# Substitutions in a minibinder against a replication initiation protein

The target is a replication initiation protein from Enterobacterales, or possibly one domain of it. Its binding site combines a largely hydrophobic surface of helices and strands with an exposed strand edge.

Target sequence: MSLALTPDTVSPVFTVTVADYQKFFKVGVDTASTDVKKGVTALADSSVVFYPREGEFEEVKRPWLAEAGIKKGRGKWQVEFNYKVMPYLMGLTSQFTTYSLYDCGKINSVRVIRLYESLCQYRSSGVWVTTQGWLSERFMLPESQRSNFAEMKRTFINPALKKINANTPLKAAMTQNDDGRLVFTIVDARN

Starting binder: EPFFRFKNKFSNRSSNNVLYILFVKLFEQFLEENGLDDDLSEEEREIIIEFAWEMFKKRLEEEKR

Predicted complex (target, then binder):
């Protein structure tokens, strides 16, 4: 039996809410409402262009979505992926997950070590002030984190600090100033 | 297994952000249905999702033939 990676095993129907958008991107409700509507509408008007290596077609264009609708009660959208796009999504997800488990383990360790080295550099002063942009470049962070502090904090900074605080003599925390800069406070528990 | 080459014509941040949310939901469903989520810590899952998303975006922006 073809196993878990066919379109038949994963529902193509998903819900996107204003609340989801606020959670992921840390914006106000008015901004999120506007952006979700704009984003779902743009996605509904978009297609993927395929260039098959075999068969009759040199180029095939397939809409991303078979359906997009706003549900009653506002702030909730339901989308259905085009079933002819699903095999691509599932194939990429499966293949990429296999490789990413290996790369993620290596990259996560490197990022934690580099953050620890940076904190050590400033342990005598106890304070390190930096920017989201600087961190993004120094740690080669994904684009989803480069312009989204909530994602950077959730997926990189907090997990890394948790590991550092649990496994080293340094105890550090991070806050954001009113001007948007990031402030790491550092205490060397050995002293 | 080689995939088709393709490109995406997304042109704005809002559509990319919506697609990201959908990608995360799809990825989580994929992990659950294949029994893979028990092998991952919450931190590892988040990092893997981010890498999967970056590679997915790169494929969407793949150059013309």
């Amino acid at each position: 039996m073809s196993l878990a990676l066919t379109p038949d095993t994963v529902s193509p129907v998903f819900t996107v809410t204003v609340a989801d958008y606020q959670k992921f991107f840390k914006v106000g409700v008015d901004t999120a409402s506007t952006d979700v509507k704009k984003g779902v509408t743009a996605l509904a008007d978009s297609s993927v262009v395929f260039y098959p290596r075999e068969g009759e077609f040199e180029e095939v264009k397939r809409p991303w979505l078979a359906e997009a609708g706003i549900k009653k009660g506002r702030g909730k959208w339901q989308v259905e992926f085009n079933y002819k796009v699903m095999p691509y999504l599932m194939g990429l997800t499966s293949q990429f997950t296999t490789y990413s488990l290996y790369d993620c383990g290596k990259i996560n360790s490197v990022r934690v070590i580099r953050l620890y080295e940076s904190l050590c550099q400033y342990r005598s002063s106890g304070v390190w002030v930096t920017t989201q942009g600087w961190l993004s470049e120094r740690f080669m962070l994904p684009e989803s984190q480069r312009s989204n502090f909530a994602e950077m904090k959730r997926t990189f900074i907090n997990p890394a600090l948790k590991k550092i605080n649990a496994n080293t003599p340094l105890k550090a925390a991070m806050t954001q100033n009113d001007d948007g800069r990031l402030v790491f406070t550092i205490v060397d528990a050995r002293n | 297994e080689p995939f088709f080459r393709f490109k995406n014509k997304f042109s704005n941040r809002s559509s990319n952000n919506v697609l990201y949310i959908l990608f995360v939901k799809l990825f989580e469903q994929f992990l659950e249905e294949n029994g893979l989520d028990d092998d991952l810590s919450e931190e590892e899952r988040e990092i893997i999702i981010e890498f999967a998303w970056e590679m997915f975006k790169k494929r969407l922006e793949e150059e013309k033939r």

The 65-residue binder pairs a short strand with target V49 and Y51. Its first helix runs from target K38 past F14 to T97, while its second covers target L92 to C104. All structures are computed, and each reported change in binding is a prediction model's assessment of the interface rather than a measurement. Every variant derives from, and is compared with, the best design so far, called the incumbent.

## S15M and F30V

Together, S15M and F30V are predicted to be advantageous, and both are retained. In the first helix, serine 15 touches target G39, whereas the longer, nonpolar methionine reaches A42, L43 and S46. Valine 30 keeps target L5, S94 and T97 but gives up M90 and T93. Added hydrophobic packing by methionine is a plausible cause, although neither substitution is tested alone.

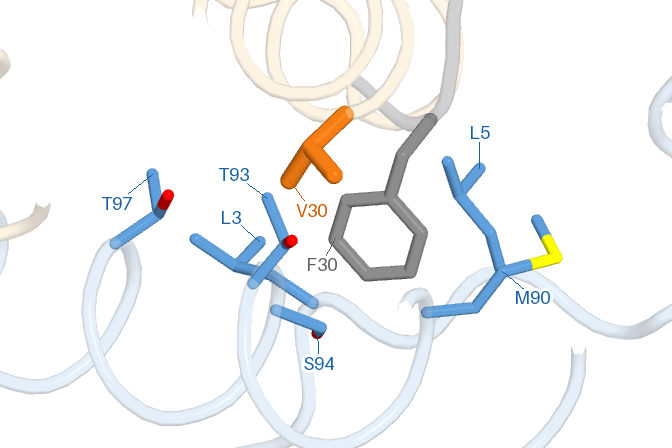
F30V near target L5, S94 and T97, with the old side chain gray, the new one orange and target residues blue. These views use one predicted model apiece and draw its polar contacts as dashes; the description keeps to bonds found in a majority of the models.

## F4Y and V18I

F4Y with V18I is predicted to be tolerated, leaving the incumbent in place. On the strand, tyrosine keeps target Y88 but loses F50 and P52. In the first helix, the larger isoleucine adds target Y21 and V36 to G39 and V40, so gains and losses may cancel.

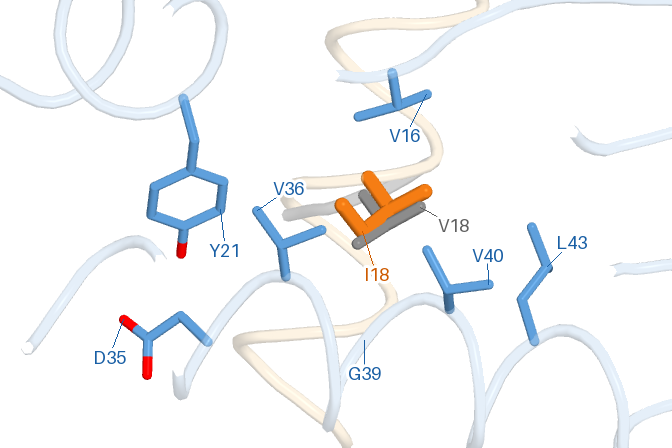
V18I among target Y21, V36, G39 and V40.

## I47M and R59Q

The modelled interface is essentially unchanged by I47M and R59Q, and neither is kept. Both lie in the second helix, where position 47 makes no persistent contact before or after. Glutamine 59 holds target F96 but releases L92, a contact that appears dispensable.

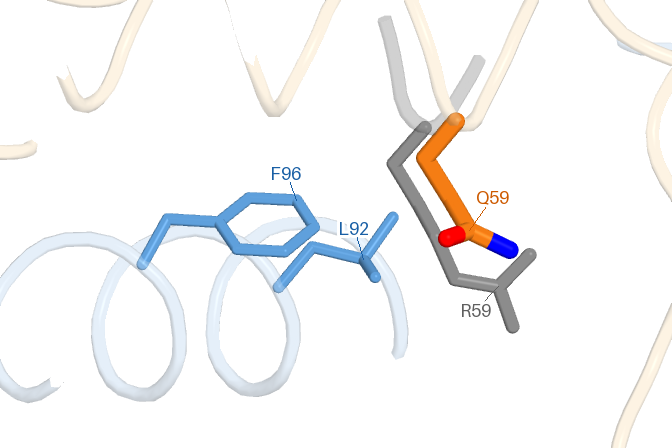
R59Q beside target L92 and F96.

## L19M and E43D

L19M and E43D are predicted to be neutral, so the incumbent stands. The flexible methionine extends first-helix packing from target W64 to L43 and F81 without evident benefit. Neither acidic residue at position 43 engages the target.

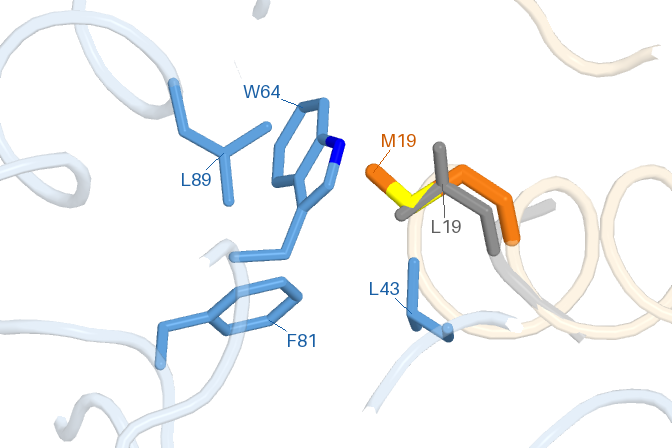
L19M with target L43, W64 and F81.

## N8W, N17I, V24M and R59V

With N8W, N17I, V24M and R59V, the modelled interface deteriorates, and the variant is discarded. Isoleucine 17 still meets target Y21 and F25 but cannot reproduce asparagine's hydrogen bond to Y21, and binder Y20 and I21 lose target F25. These losses may explain the result, since positions 24 and 59 keep their partners and loop position 8, now detached, had only marginal contact.

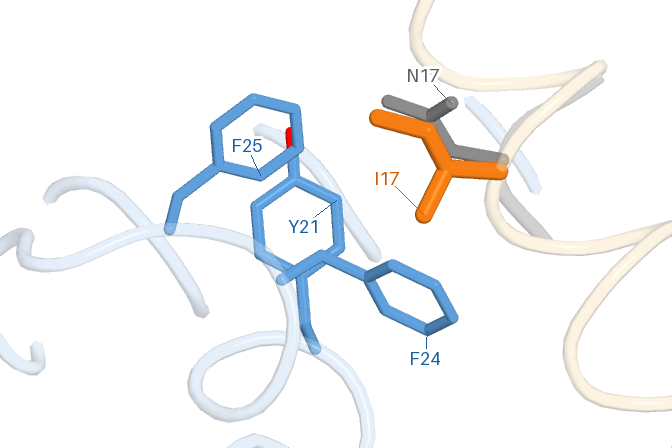
N17I facing target Y21, F24 and F25.

## R5P, L22P, L40R and E44D

The combination of R5P, L22P, L40R and E44D is predicted to be tolerated but is not adopted. Proline 5, lacking an amide hydrogen, loses the backbone bond to target Y51, while proline 22 keeps target F14, V16 and F81 but loses V79. Loop arginine 40 trades packing against target L101 for hydrogen bonds to the G105 and I107 backbone, and aspartate 44 grazes target N108. The new bonds may compensate, although a shifted pose complicates interpretation.

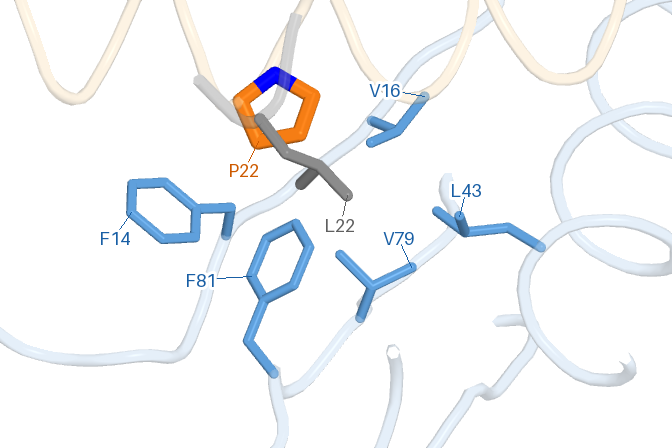
L22P against target F14, V16 and F81.

## F3D, E33Q, I47E and M55G

F3D, E33Q, I47E and M55G make little difference to the modelled interface, and the incumbent remains. Glycine 55 removes second-helix packing against target F96 and Y99. Possibly offsetting this, glutamine 33 hydrogen-bonds to target T9 and glutamate 47 reaches target C104. Position 3 only brushes target R53 in either form.

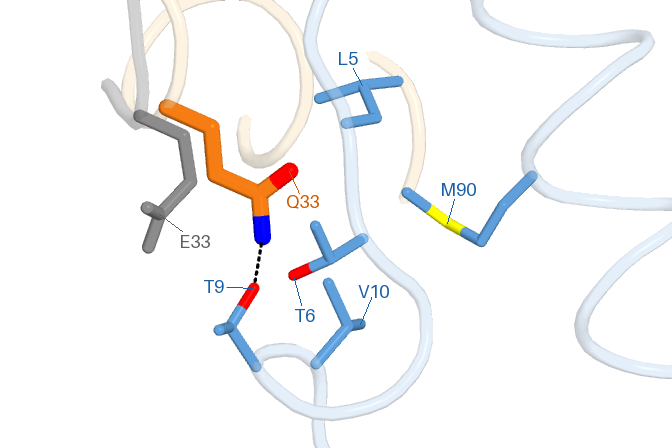
E33Q near target L5 and T9, with the old binder superposed on the new pose.

## N17Y, E43A, A52P and F56W

N17Y, E43A, A52P and F56W are predicted to be severely damaging as a set, and are dropped. Position 52 loses target F96, and position 56 loses target L89, L92 and F96. Proline may distort the second helix, and tryptophan may be too bulky to fit. Tyrosine 17 also forfeits the hydrogen bond to target Y21, while position 43 stays out of contact.

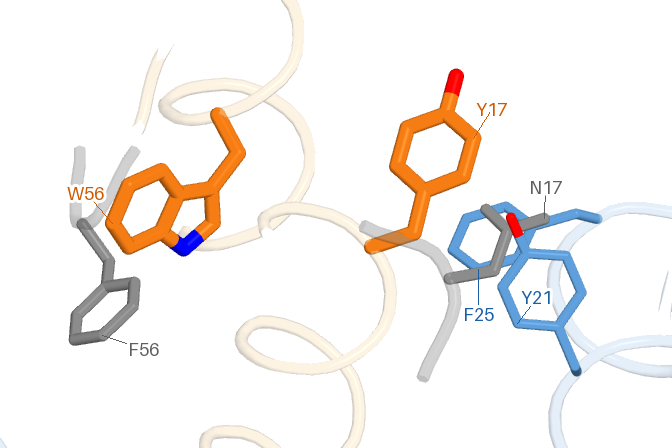
F56W and N17Y with target Y21 and F25, the old binder overlaid on the new pose.

## E1H and F51S

Introducing E1H and F51S leaves the modelled interface about level, so neither is carried forward. The N-terminal residue loses target R53. In the second helix, serine's hydroxyl hydrogen-bonds to target S100, which phenylalanine scarcely reached.

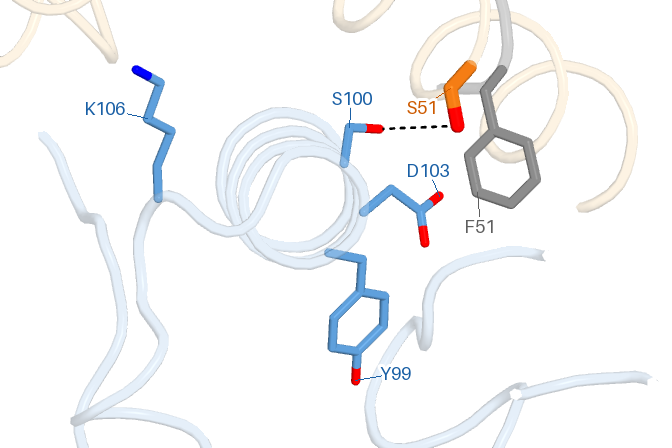
F51S near target Y99, S100 and D103.

## F4Q, F6V, F27V and F51S

With F4Q, F6V, F27V and F51S, the modelled interface improves, and this variant becomes the incumbent. Glutamine 4 exchanges packing against target F50, P52 and Y88 for a backbone bond to Y51 and contact with R53. Valine 6 keeps target F50 and swaps V48 and L92 for Y88. Binder P2 gains a backbone bond to target R53, and binder F3 settles against target F50 and Y51.

In the helices, position 27 moves from target T97 to T93, and serine 51 again bonds to target S100. Because F51S brought no gain alongside E1H, extended strand pairing is an attractive explanation, but no substitution is isolated.

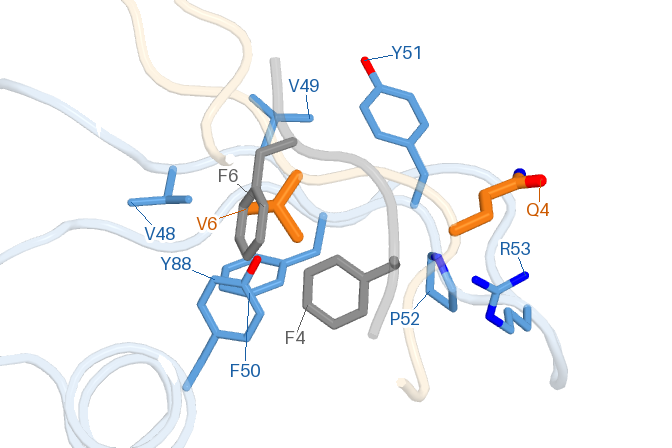
F4Q and F6V along target V48 to R53 and Y88.

## L19F, I21L, K25D and I47L

The set L19F, I21L, K25D and I47L is predicted to be damaging and is not kept. Aspartate 25 loses lysine's salt bridge to target D20 and its bond to the T15 backbone, and may repel D20. Leucine 21 loses target V16 and D20. Phenylalanine 19 adds target L43 and L89, apparently without compensating, and leucine 47 only skims target C104.

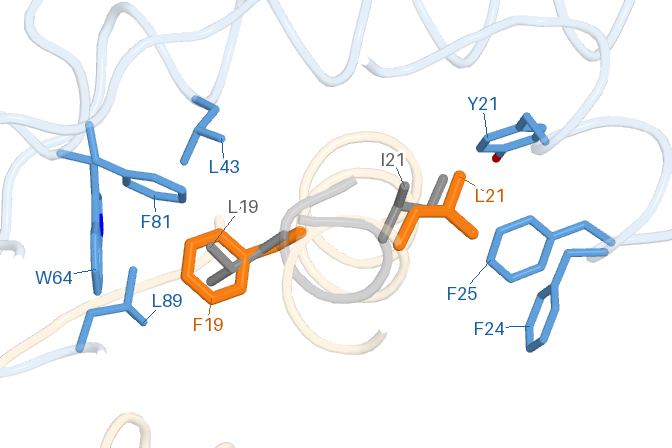
I21L and L19F with target Y21, F24, F25, L43, W64 and L89.

## R5H, L22R, E33Q and I48Y

R5H, L22R, E33Q and I48Y cause the modelled interface to deteriorate, so the incumbent holds. Arginine 22 bonds to the target S11 backbone but loses V16 and V79, bringing charge against F14 and F81. That mismatch is a likely cause, given that nonpolar proline was accommodated here. Histidine 5 and tyrosine 48 preserve their backbone hydrogen bonds, and glutamine 33 gains bonds to target T6 and T9.

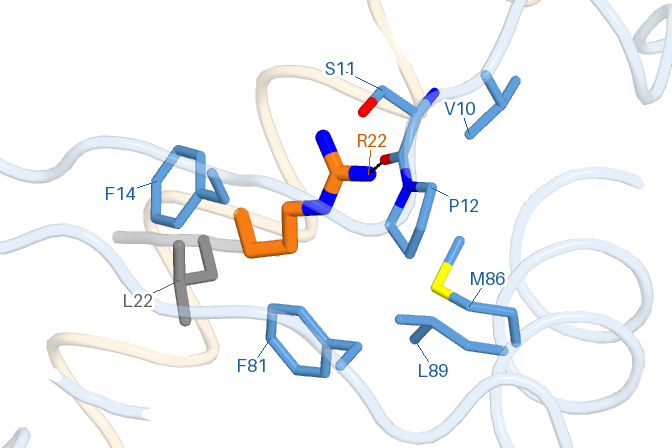
L22R near target S11, F14 and F81.

## F3D, Q4E, M55G and R59W

In combination, F3D, Q4E, M55G and R59W are predicted to be damaging and are set aside. Both acidic residues disengage from the target's Y51 region, and binder P2 loses its bond to target R53. Glycine 55 again sheds packing, while tryptophan 59 retains target L92 and F96. F3D and M55G were tolerated earlier, so F3D may cost more now that binder F3 is engaged, although Q4E could equally be responsible.

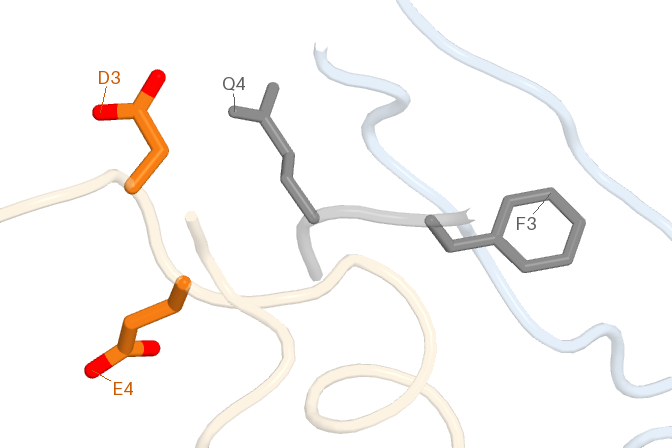
F3D and Q4E, with the old binder superposed on the new pose and no target residue near enough to draw.

## E33Q and R59F

E33Q with R59F is predicted to be tolerated and does not displace the incumbent. Phenylalanine covers target L92 and F96 as arginine did, and position 33 remains peripheral. Binder P2 loses its bond to target R53, but binder F3 gains one, suggesting an adaptable N-terminus.

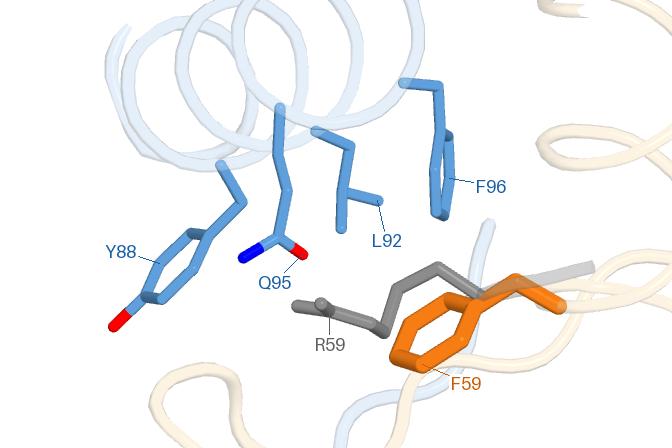
R59F beside target Y88, L92, Q95 and F96.

## N8P, K25A, L26M and L60I

After N8P, K25A, L26M and L60I, the modelled interface deteriorates, and none is retained. Proline 8 loses a hydrogen bond and packing with target W64, alanine 25 loses the polar links to target T15 and D20, and several N-terminal contacts lapse. These losses probably dominate, since methionine 26 adds target F81 and isoleucine 60 keeps target W64.

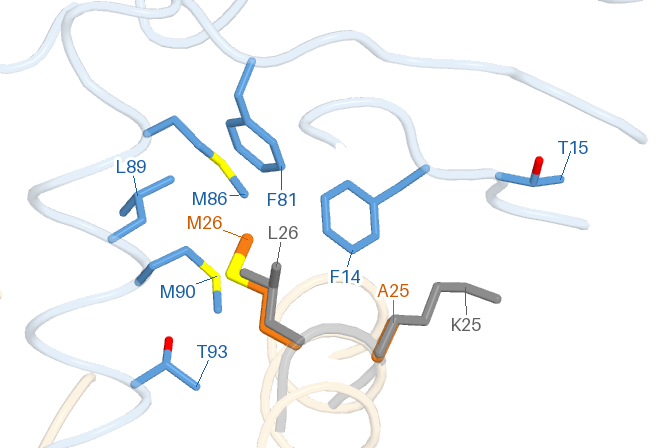
L26M and K25A near target F14, T15, F81 and L89.

## The final design: F4Q, F6V, S15M, F27V, F30V and F51S

The best design carries these six substitutions. Its interface is modelled with confidence and is predicted to be far better than the starting one.

Final binder: EPFQRVKNKFSNRSMNNVLYILFVKLVEQVLEENGLDDDLSEEEREIIIESAWEMFKKRLEEEKR

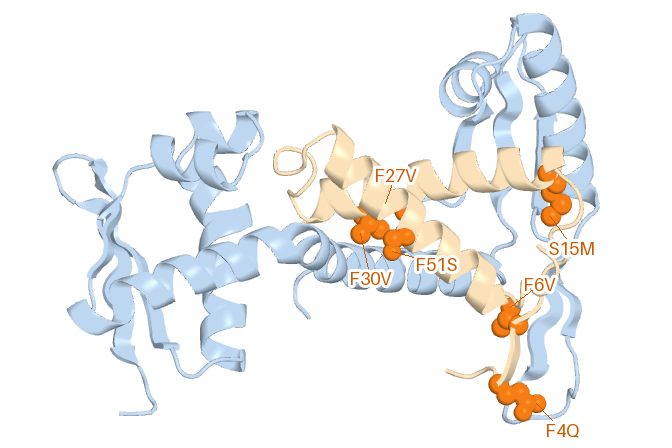
The final complex, with the target pale blue, the binder pale orange and substituted side chains as orange spheres.

## What the target favors in a binder

The predictions favor backbone pairing with target V49, Y51 and R53, supported by binder F3, Q4 and V6. Along the first helix they favor nonpolar side chains at 15, 18, 21, 22 and 26, with valine sufficient at 27 and 30. The preferred polar anchors are binder N8, N17 and K25, which meet target W64, Y21 and D20 respectively. In the second helix, a small A52 and an aromatic F56 suit the surface around target F96, whereas position 59 accepts glutamine or phenylalanine.

The predictions disfavor arginine at binder position 22, replacement of N17 or K25, paired acidic residues at 3 and 4, and proline at 52 together with tryptophan at 56. Each preference is inferred from combined substitutions, so the contribution of any single position remains uncertain.